The target is a bacterial polymerase nucleotidyl transferase domain-containing protein.

Target sequence: MDKEKIIKILRDNRPLLARHHVRSLSVFGSVVRGKVGPSSDIDVLVEFEPGAAVGLFEFMRLKRELSELLGMEVDLGTPDALHPALRDDILREAVHVA

Starting nanobody, numbered sequentially along its chain: QVQLQESGGGLVQAGGSLRLSCTVSGRISSSSTLGWFRQAAGKGREFVAAMIWSGGYTYHTDSVKGRFTISKDSAKNTMYLQMNSLKPEDTAVYYCAHRRSLFKNWFAEQYSNWGQGTQVTVSS

Structure prediction before any mutation:
């Protein structure tokens, strides 16, 4: 599965994102660099609507649902969960999906 | 699939030091994080410290700040936990764990592979 197909699948499933209070979604890492293999994780940045109370359980459910949707393991996190030493480089390479 | 083996535990007096090792066999990807957790008798597994493997970037729980240092030897595929100024409250089984992620995480449920554990006992 290539980068364009992954992005299209995520864009075509905005109702799922809305149910989880997602304000924006971006991909980075091997997806953006075109190096997705059969055992690769899909690296995904998520931002939630301001004031949304998304707890750990709902976060894990979103992660699972995105993985099922793509048929690949999703590594999901917010920008704040990125180590400060990595944040700027990852944000610069990230491609906005939704 | 990675496999993890801890070593270096033992009995030490309060104020003493120990260095734990976690040797990894199998492939460590550039997006891997290795962590240390500990479990005192009758308690759940508590996050201690972790390292994003490729860059060596680390984070830790507040209770060990300034006393414990996490490091690695990439040639030996080994992560270390240097524990200084040990207290009886540090007594626990220490586990190393692996997850394939660049995002910081403190929850044991998010780590996929675990070692067998090594006992650290700190006497007063």
């Amino acid at each position: 599965m290539d980068k364009e197909k992954i992005i299209k699948i995520l864009r075509d499933n905005r109702p799922l994102l809305a149910r989880h209070h997602v304000r924006s979604l971006s991909v980075f890492g091997s997806v953006v660099r075109g190096k997705v293999g059969p055992s690769s994780d899909i690296d995904v940045l998520v931002e939630f609507e301001p004031g949304a109370a998304v707890g750990l359980f709902e976060f894990m459910r979103l992660k699972r649902e995105l993985s099922e949707l793509l048929g690949m393991e999703v590594d999901l996190g917010t920008p704040d969960a990125l180590h400060p030493a990595l944040r700027d480089d990852i944000l610069r390479e990230a491609v906005h999906v939704a | 699939q990675v496999q993890l083996q801890e070593s270096g535990g033992g009995l030490v007096q309060a104020g003493g030091s120990l260095r734990l090792s976690c040797t990894v066999s199998g492939r460590i990807s550039s997006s891997s994080t290795l962590g240390w957790f500990r479990q005192a008798a009758g308690k759940g597994r508590e996050f201690v410290a972790a390292m994003i493997w490729s860059g060596g970037y680390t984070y830790h729980t507040d209770s060990v700040k300034g006393r414990f240092t996490i490091s690695k030897d990439s040639a030996k595929n080994t992560m270390y936990l240097q524990m200084n100024s040990l207290k009886p409250e540090d007594t626990a089984v220490y586990y190393c764990a692996h997850r394939r992620s660049l995002f910081k995480n403190w929850f044991a449920e998010q780590y996929s592979n675990w070692g067998q554990g090594t006992q650290v006992t700190v006497s007063s």

All structures and effects on binding are computed estimates, untested by experiment.

## Round 1: positions 99 and 104

Where arginine 99 to histidine and lysine 104 to glutamate are made in CDR3, the binder's predicted affinity climbs. His99 gives up a marginal contact with target Asp75. Glu104 keeps the backbone hydrogen bond to target Ala81 but leaves His83. The binder shifts, bringing its CDR1 serines 29 to 31 against target Asp41. Shedding positive charge may favor this placement, though neither mutation can be credited alone. This design becomes the current lead.

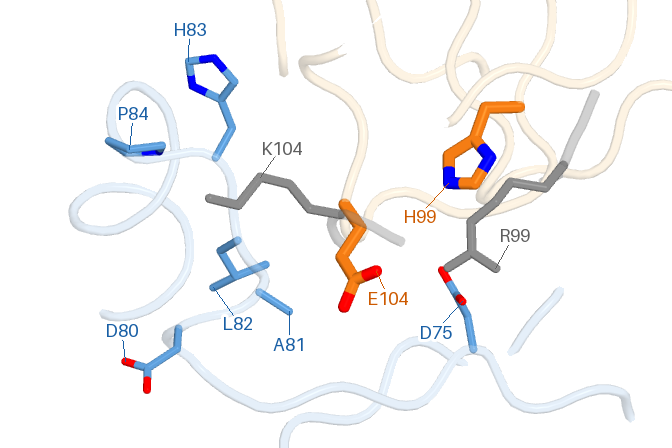
Arginine 99 to histidine and lysine 104 to glutamate, with old side chains gray, new ones orange, and target residues including Asp75, Ala81 and His83 blue. In every panel, a dashed line is a polar contact in that particular model; only those that persist from model to model count as bonds in the text.

## Round 2: position 104

Compared with the current lead, the binder carrying glutamate 104 to leucine shows a large predicted loss of affinity. Glu104 rests against target Ala81, whereas the variant cannot be placed reliably, leaving the cause uncertain. Glutamate stays.

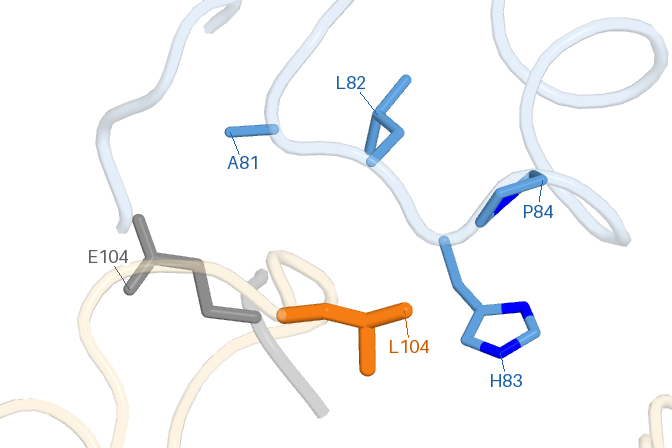
Glutamate 104 to leucine, with target Ala81, Leu82 and His83.

## Round 3: positions 52, 102 and 104

The forecast for isoleucine 52 to leucine, leucine 102 to tyrosine and glutamate 104 to serine is a large affinity loss. In the current lead, Ile52 of CDR2 grazes target Leu86, Leu102 lies against target Phe28 and Asp43, and Glu104 holds target Ala81. No dependable complex emerges to separate the effects, and the set is dropped.

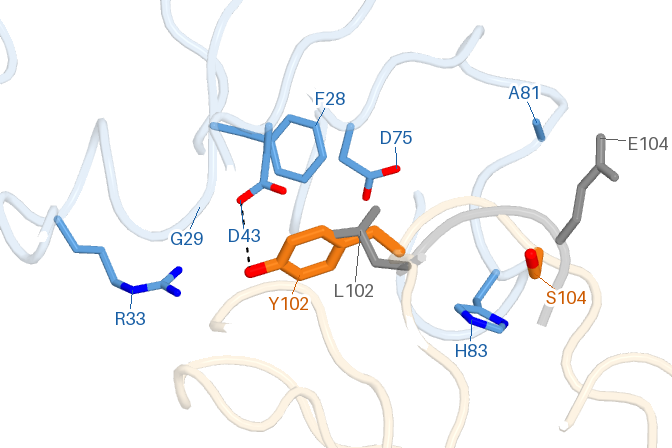
Leucine 102 to tyrosine and glutamate 104 to serine, with target Phe28, Asp43 and Ala81.

## Round 4: positions 102 and 105

With leucine 102 to tyrosine and asparagine 105 to proline, modeled affinity falls steeply. Asn105 only brushes target His83, and the variant's contacts are unresolved. Both designs bearing Tyr102 fare badly, suggesting crowding near target Phe28, but proline could also distort CDR3. Neither mutation is kept.

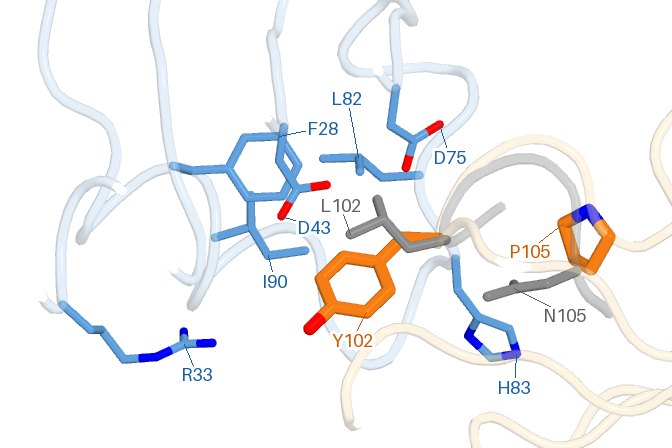
Leucine 102 to tyrosine and asparagine 105 to proline, with target Phe28, Asp43 and His83.

## Round 5: position 59

Against the current lead, the binder with tyrosine 59 to glutamate shows much weaker predicted binding. This CDR2 ring lies against target His83 and Leu86, and without it no convincing placement appears. A carboxylate probably substitutes poorly for an aromatic face here, so Tyr59 remains.

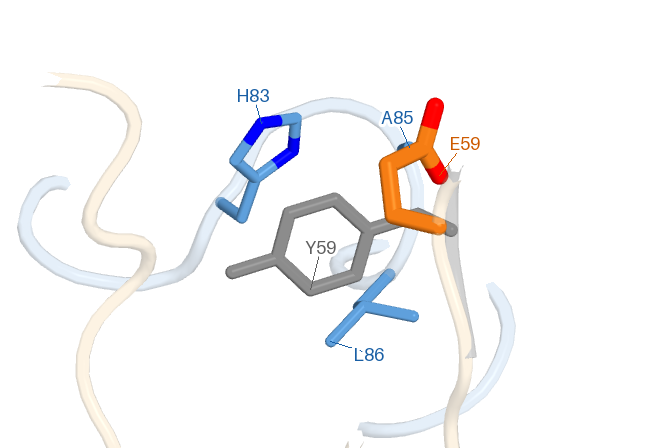
Tyrosine 59 to glutamate, laid onto the earlier pose beside target His83, Ala85 and Leu86.

## Round 6: position 55

For glycine 55 to leucine in CDR2, the prediction is an affinity gain. Glycine scarcely reaches target Arg33, while leucine settles against Gly29 and Arg33 and hydrogen-bonds to the latter through its backbone. The added buried surface plausibly outweighs the loss of binder Ser54's bond to that arginine. Leu55 joins the current lead.

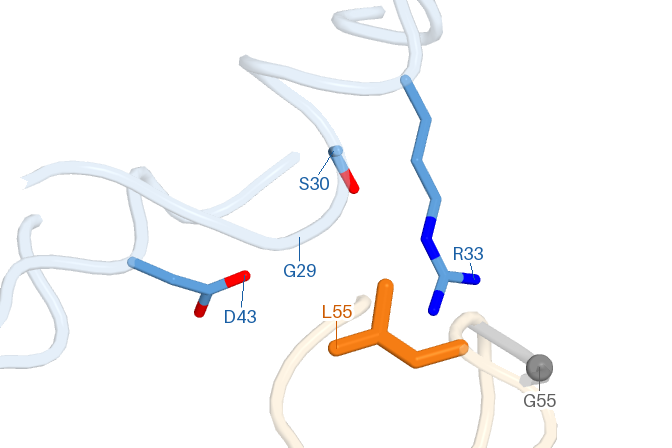
Glycine 55 to leucine, with target Gly29 and Arg33.

## Round 7: positions 29, 100 and 101

When serine 29 to glycine, arginine 100 to tryptophan and serine 101 to leucine are combined, computed affinity drops sharply. The mutations remove Ser29's hydrogen bond and Arg100's salt bridge to target Asp41, along with Ser101's hydrogen bond to target Asp75. The variant has no trustworthy placement, perhaps because those carboxylates lose polar partners, and is discarded.

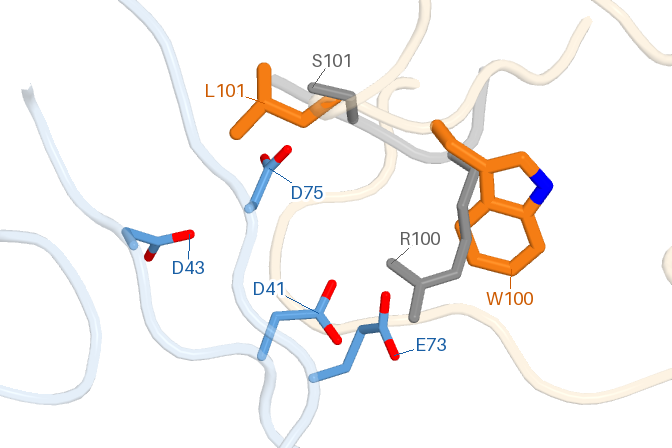
Arginine 100 to tryptophan and serine 101 to leucine, laid onto the earlier pose beside target Asp41 and Asp75.

## Round 8: position 102

Relative to the current lead, the binder carrying leucine 102 to lysine loses predicted affinity. Lysine preserves leucine's contacts and adds a salt bridge to target Asp43. However, binder Ser29 and Ser31 lose their hydrogen bonds to target Asp41 and Asp43, respectively, which may cost more than the ion pair returns. Leu102 stays.

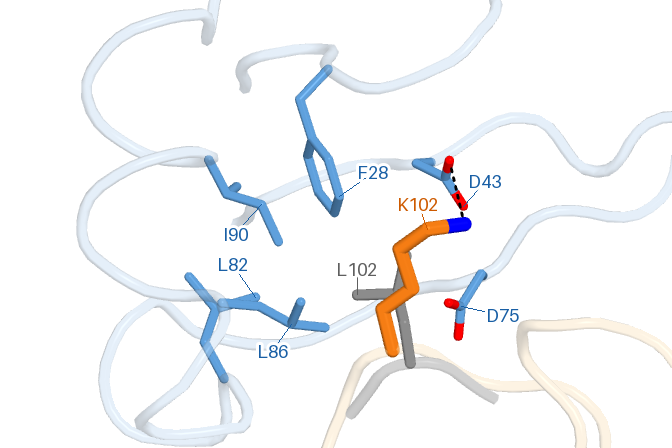
Leucine 102 to lysine, with target Phe28, Asp43 and Asp75.

## Round 9: position 54

The outlook for serine 54 to aspartate is little change in modeled affinity. Neither residue makes a lasting target contact from this CDR2 position, and the current lead stands.

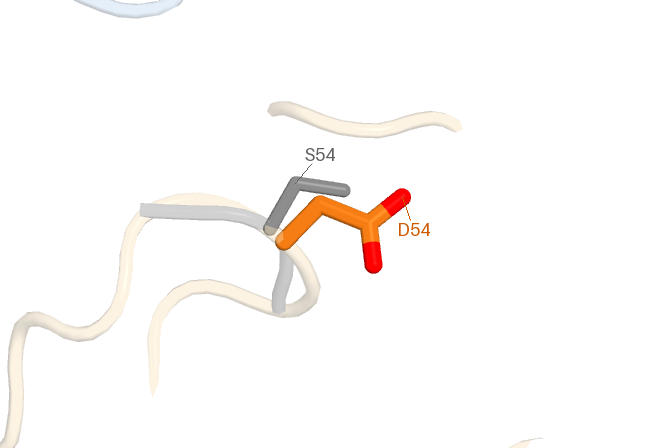
Serine 54 to aspartate, with no target residue close enough to draw.

## Round 10: position 28

Where isoleucine 28 to leucine is made in CDR1, predicted affinity declines. Neither isomer engages the target, so direct contacts offer no explanation. The loop may adjust, since binder Ser31 loses its hydrogen bond to target Asp41. Ile28 is retained.

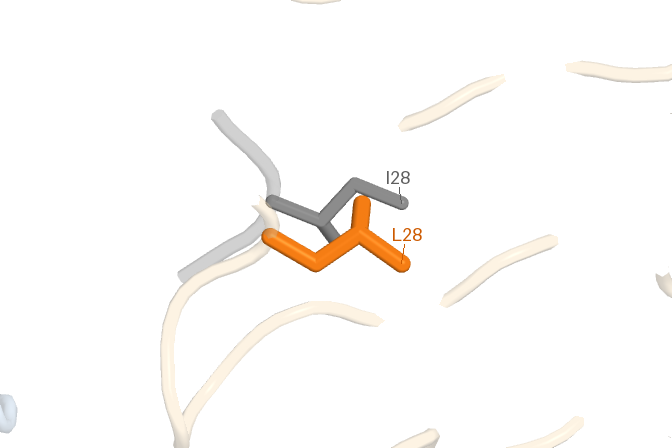
Isoleucine 28 to leucine, with no target residue in drawing range.

## Round 11: positions 29, 34, 54 and 102

Compared with the current lead, the binder carrying serine 29 to proline, leucine 34 to methionine, serine 54 to aspartate and leucine 102 to lysine gains predicted affinity. Lys102 again pairs with target Asp43, but Asp54 brings a like charge near that residue. Pro29 forfeits a hydrogen bond to target Asp41, and position 34 stays out of contact.

Alone, Lys102 is unfavorable and Asp54 neutral, so the benefit presumably depends on the other mutations or on the combination. The contacts do not settle which. All four are carried forward.

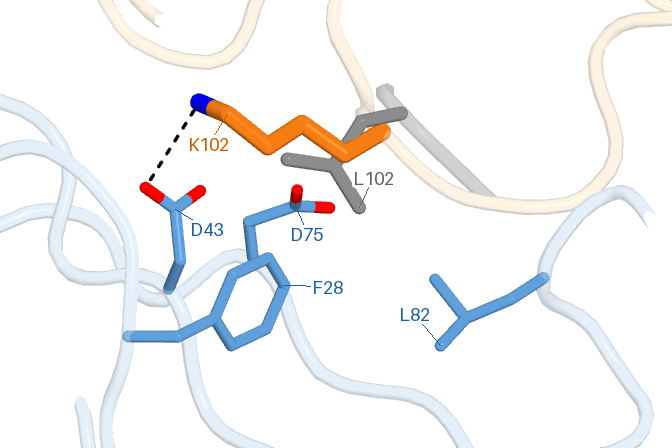
Leucine 102 to lysine, with target Phe28, Asp43, Asp75 and Leu82.

## Round 12: positions 30, 52 and 103

For serine 30 to glycine, isoleucine 52 to glutamate and phenylalanine 103 to leucine, a large affinity loss is expected. Binder Ser30 bonds to the backbone of target Asp41, and Ile52 meets target Leu86. Phe103 fills a largely nonpolar target pocket that includes Phe28, Leu45, Leu76 and Leu82. An underfilled pocket or a charge beside Leu86 could be responsible, but the variant cannot be positioned reliably. The set is rejected.

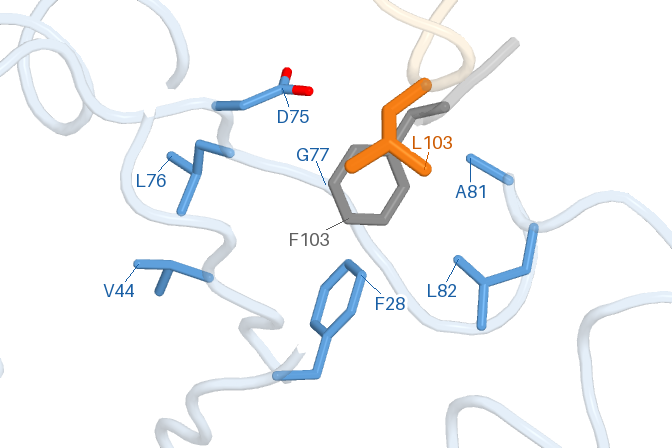
Phenylalanine 103 to leucine, with target Phe28, Leu76 and Leu82.

## Round 13: position 108

With alanine 108 to valine in CDR3, computed affinity is essentially preserved. Neither side chain has a stable target contact, so the extra bulk probably goes unused. Ala108 remains.

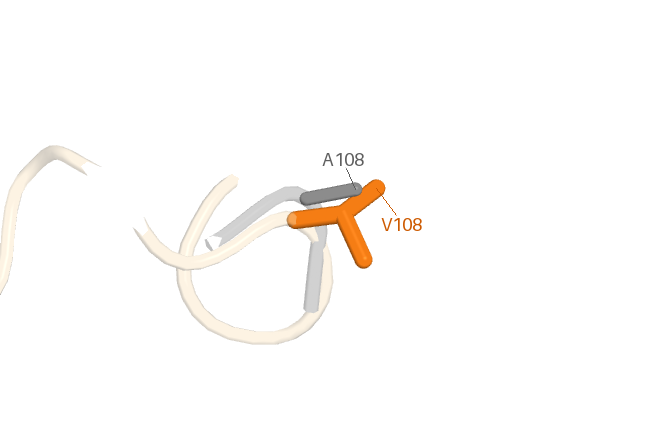
Alanine 108 to valine, with no target residue near enough to show.

## Round 14: position 55

Against the current lead, the binder with leucine 55 to asparagine shows lower predicted affinity. Residue 55 leaves target Gly29 and Arg33 for a hydrogen bond to His83, and the shifted binder loses CDR1 bonds to target Asp41. Leucine thus outperforms both glycine and asparagine, suggesting that nonpolar bulk anchors this loop, and it stays.

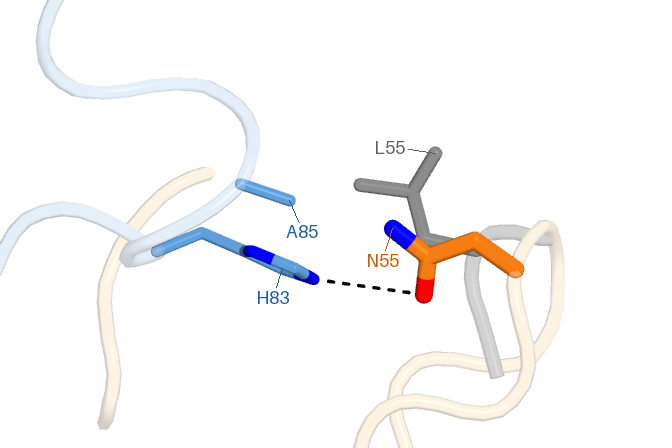
Leucine 55 to asparagine, with the old binder laid onto the new pose beside target His83 and Ala85.

## Round 15: positions 31 and 54

The forecast for serine 31 to alanine and aspartate 54 to asparagine is a large affinity loss. Ala31 loses serine's hydrogen bond to target Asp41 and its contact with Asp75. Asn54 removes the like charge near target Asp43 but finds no partner, and the binder shifts. The missing hydroxyl is a plausible cause, though not an isolated one. Neither mutation is adopted.

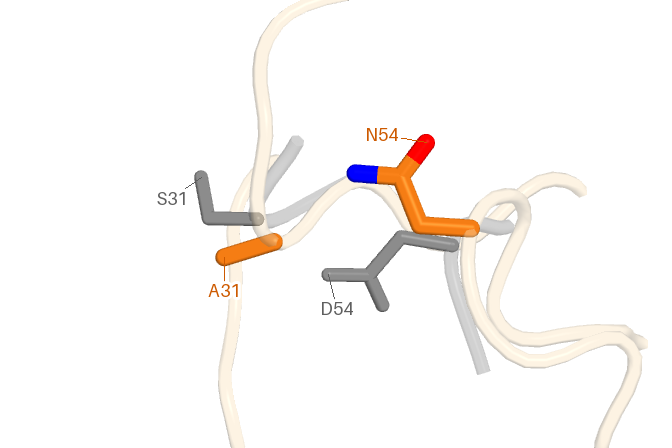
Serine 31 to alanine and aspartate 54 to asparagine, with the old binder laid onto the new pose and no target residue in range.

## Round 16: positions 29, 52 and 107

Where proline 29 to serine, isoleucine 52 to leucine and phenylalanine 107 to isoleucine are made, predicted affinity rises. Ser29 recovers its hydrogen bond to target Asp41, Leu52 maintains the contact with target Leu86, and position 107 remains unengaged. Binder Ser31 switches its hydrogen bond from target Asp41 to Asp43, while binder Asp54 now bonds to the target's Ser30. This richer polar network may explain the gain, and the three mutations enter the current lead together.

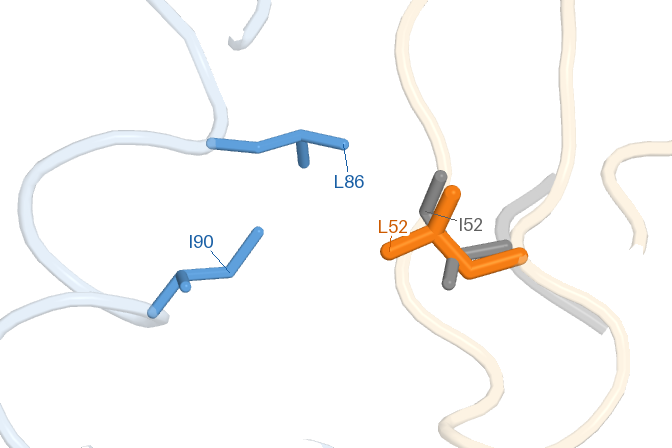
Isoleucine 52 to leucine, with target Leu86 and Ile90.

## Round 17: position 30

Relative to the current lead, the binder carrying serine 30 to lysine shows a loss of modeled affinity. Its hydrogen bond moves from the backbone of target Asp41 to that of Lys35, and binder Asp54 disengages from the target's Ser30. The short serine seems to suit this network better and is kept.

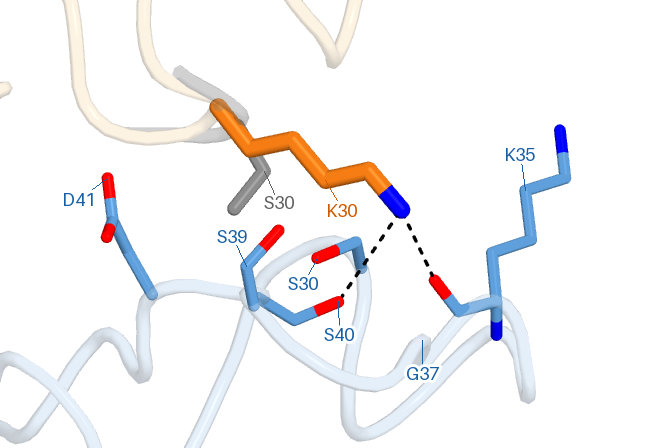
Binder serine 30 to lysine, with target Ser30, Lys35 and Asp41.

## Round 18: positions 54 and 104

For aspartate 54 to tyrosine and glutamate 104 to leucine, the prediction is a steep affinity loss. Tyr54 abandons the bonds to target Ser30, and binder Tyr57 loses those to target Arg33 and Glu93. Leu104 still holds target Ala81 and also reaches Leu82 and His83, apparently without compensating. Since Leu104 is very unfavorable alone, Tyr54's share is unclear. Both are dropped.

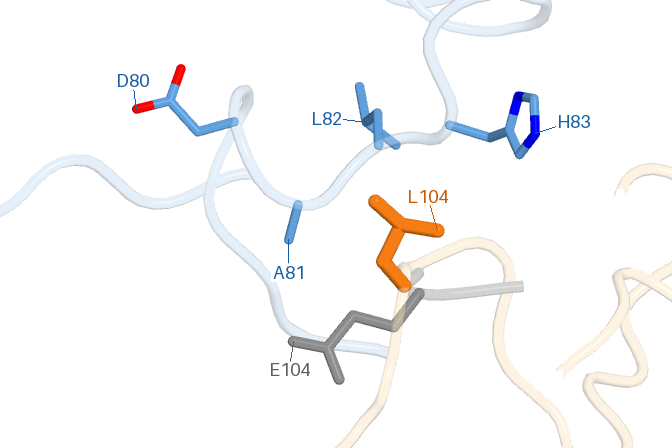
Glutamate 104 to leucine, with target Asp80, Ala81, Leu82 and His83.

## What the target favors

The best design is the lead from round 16, predicted to bind far better than the starting nanobody. It carries Met34, Leu52, Asp54, Leu55, His99, Lys102, Glu104 and Ile107.

Final sequence: QVQLQESGGGLVQAGGSLRLSCTVSGRISSSSTMGWFRQAAGKGREFVAAMLWDLGYTYHTDSVKGRFTISKDSAKNTMYLQMNSLKPEDTAVYYCAHHRSKFENWIAEQYSNWGQGTQVTVSS

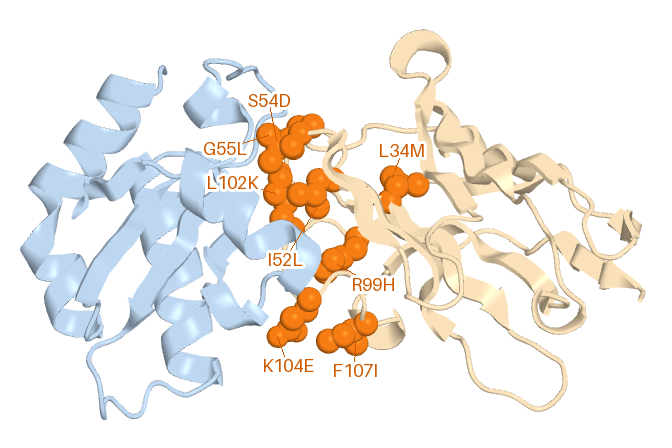
The final complex, with the target pale blue, the binder pale orange and side chains that differ from the start as orange spheres.

The predictions favor polar partners for the target's acidic patch of Asp41, Asp43 and Asp75. The binder supplies small hydroxyl side chains at 29, 30, 31 and 101 and positive charges at 100 and 102, although Lys102 is favored only alongside other mutations.

Beside that patch, they favor aromatic and aliphatic binder residues: Phe103 in the pocket around target Phe28 and Leu76, Tyr59 and Trp106 against target His83, Leu52 and Tyr57 against target Leu86, and Leu55 over target Gly29 and Arg33. Asp54 bonds to target Ser30, and glutamate fares best of the residues tried at 104, whose backbone holds target Ala81.

The predictions disfavor glutamate at 59, leucine at 28 or 104, asparagine at 55 and lysine at 30. Combinations that put tyrosine at 102, shrink Phe103 or strip the acidic patch of its partners also fare badly. A new contact appears worthwhile only when it outweighs what the rest of the interface gives up.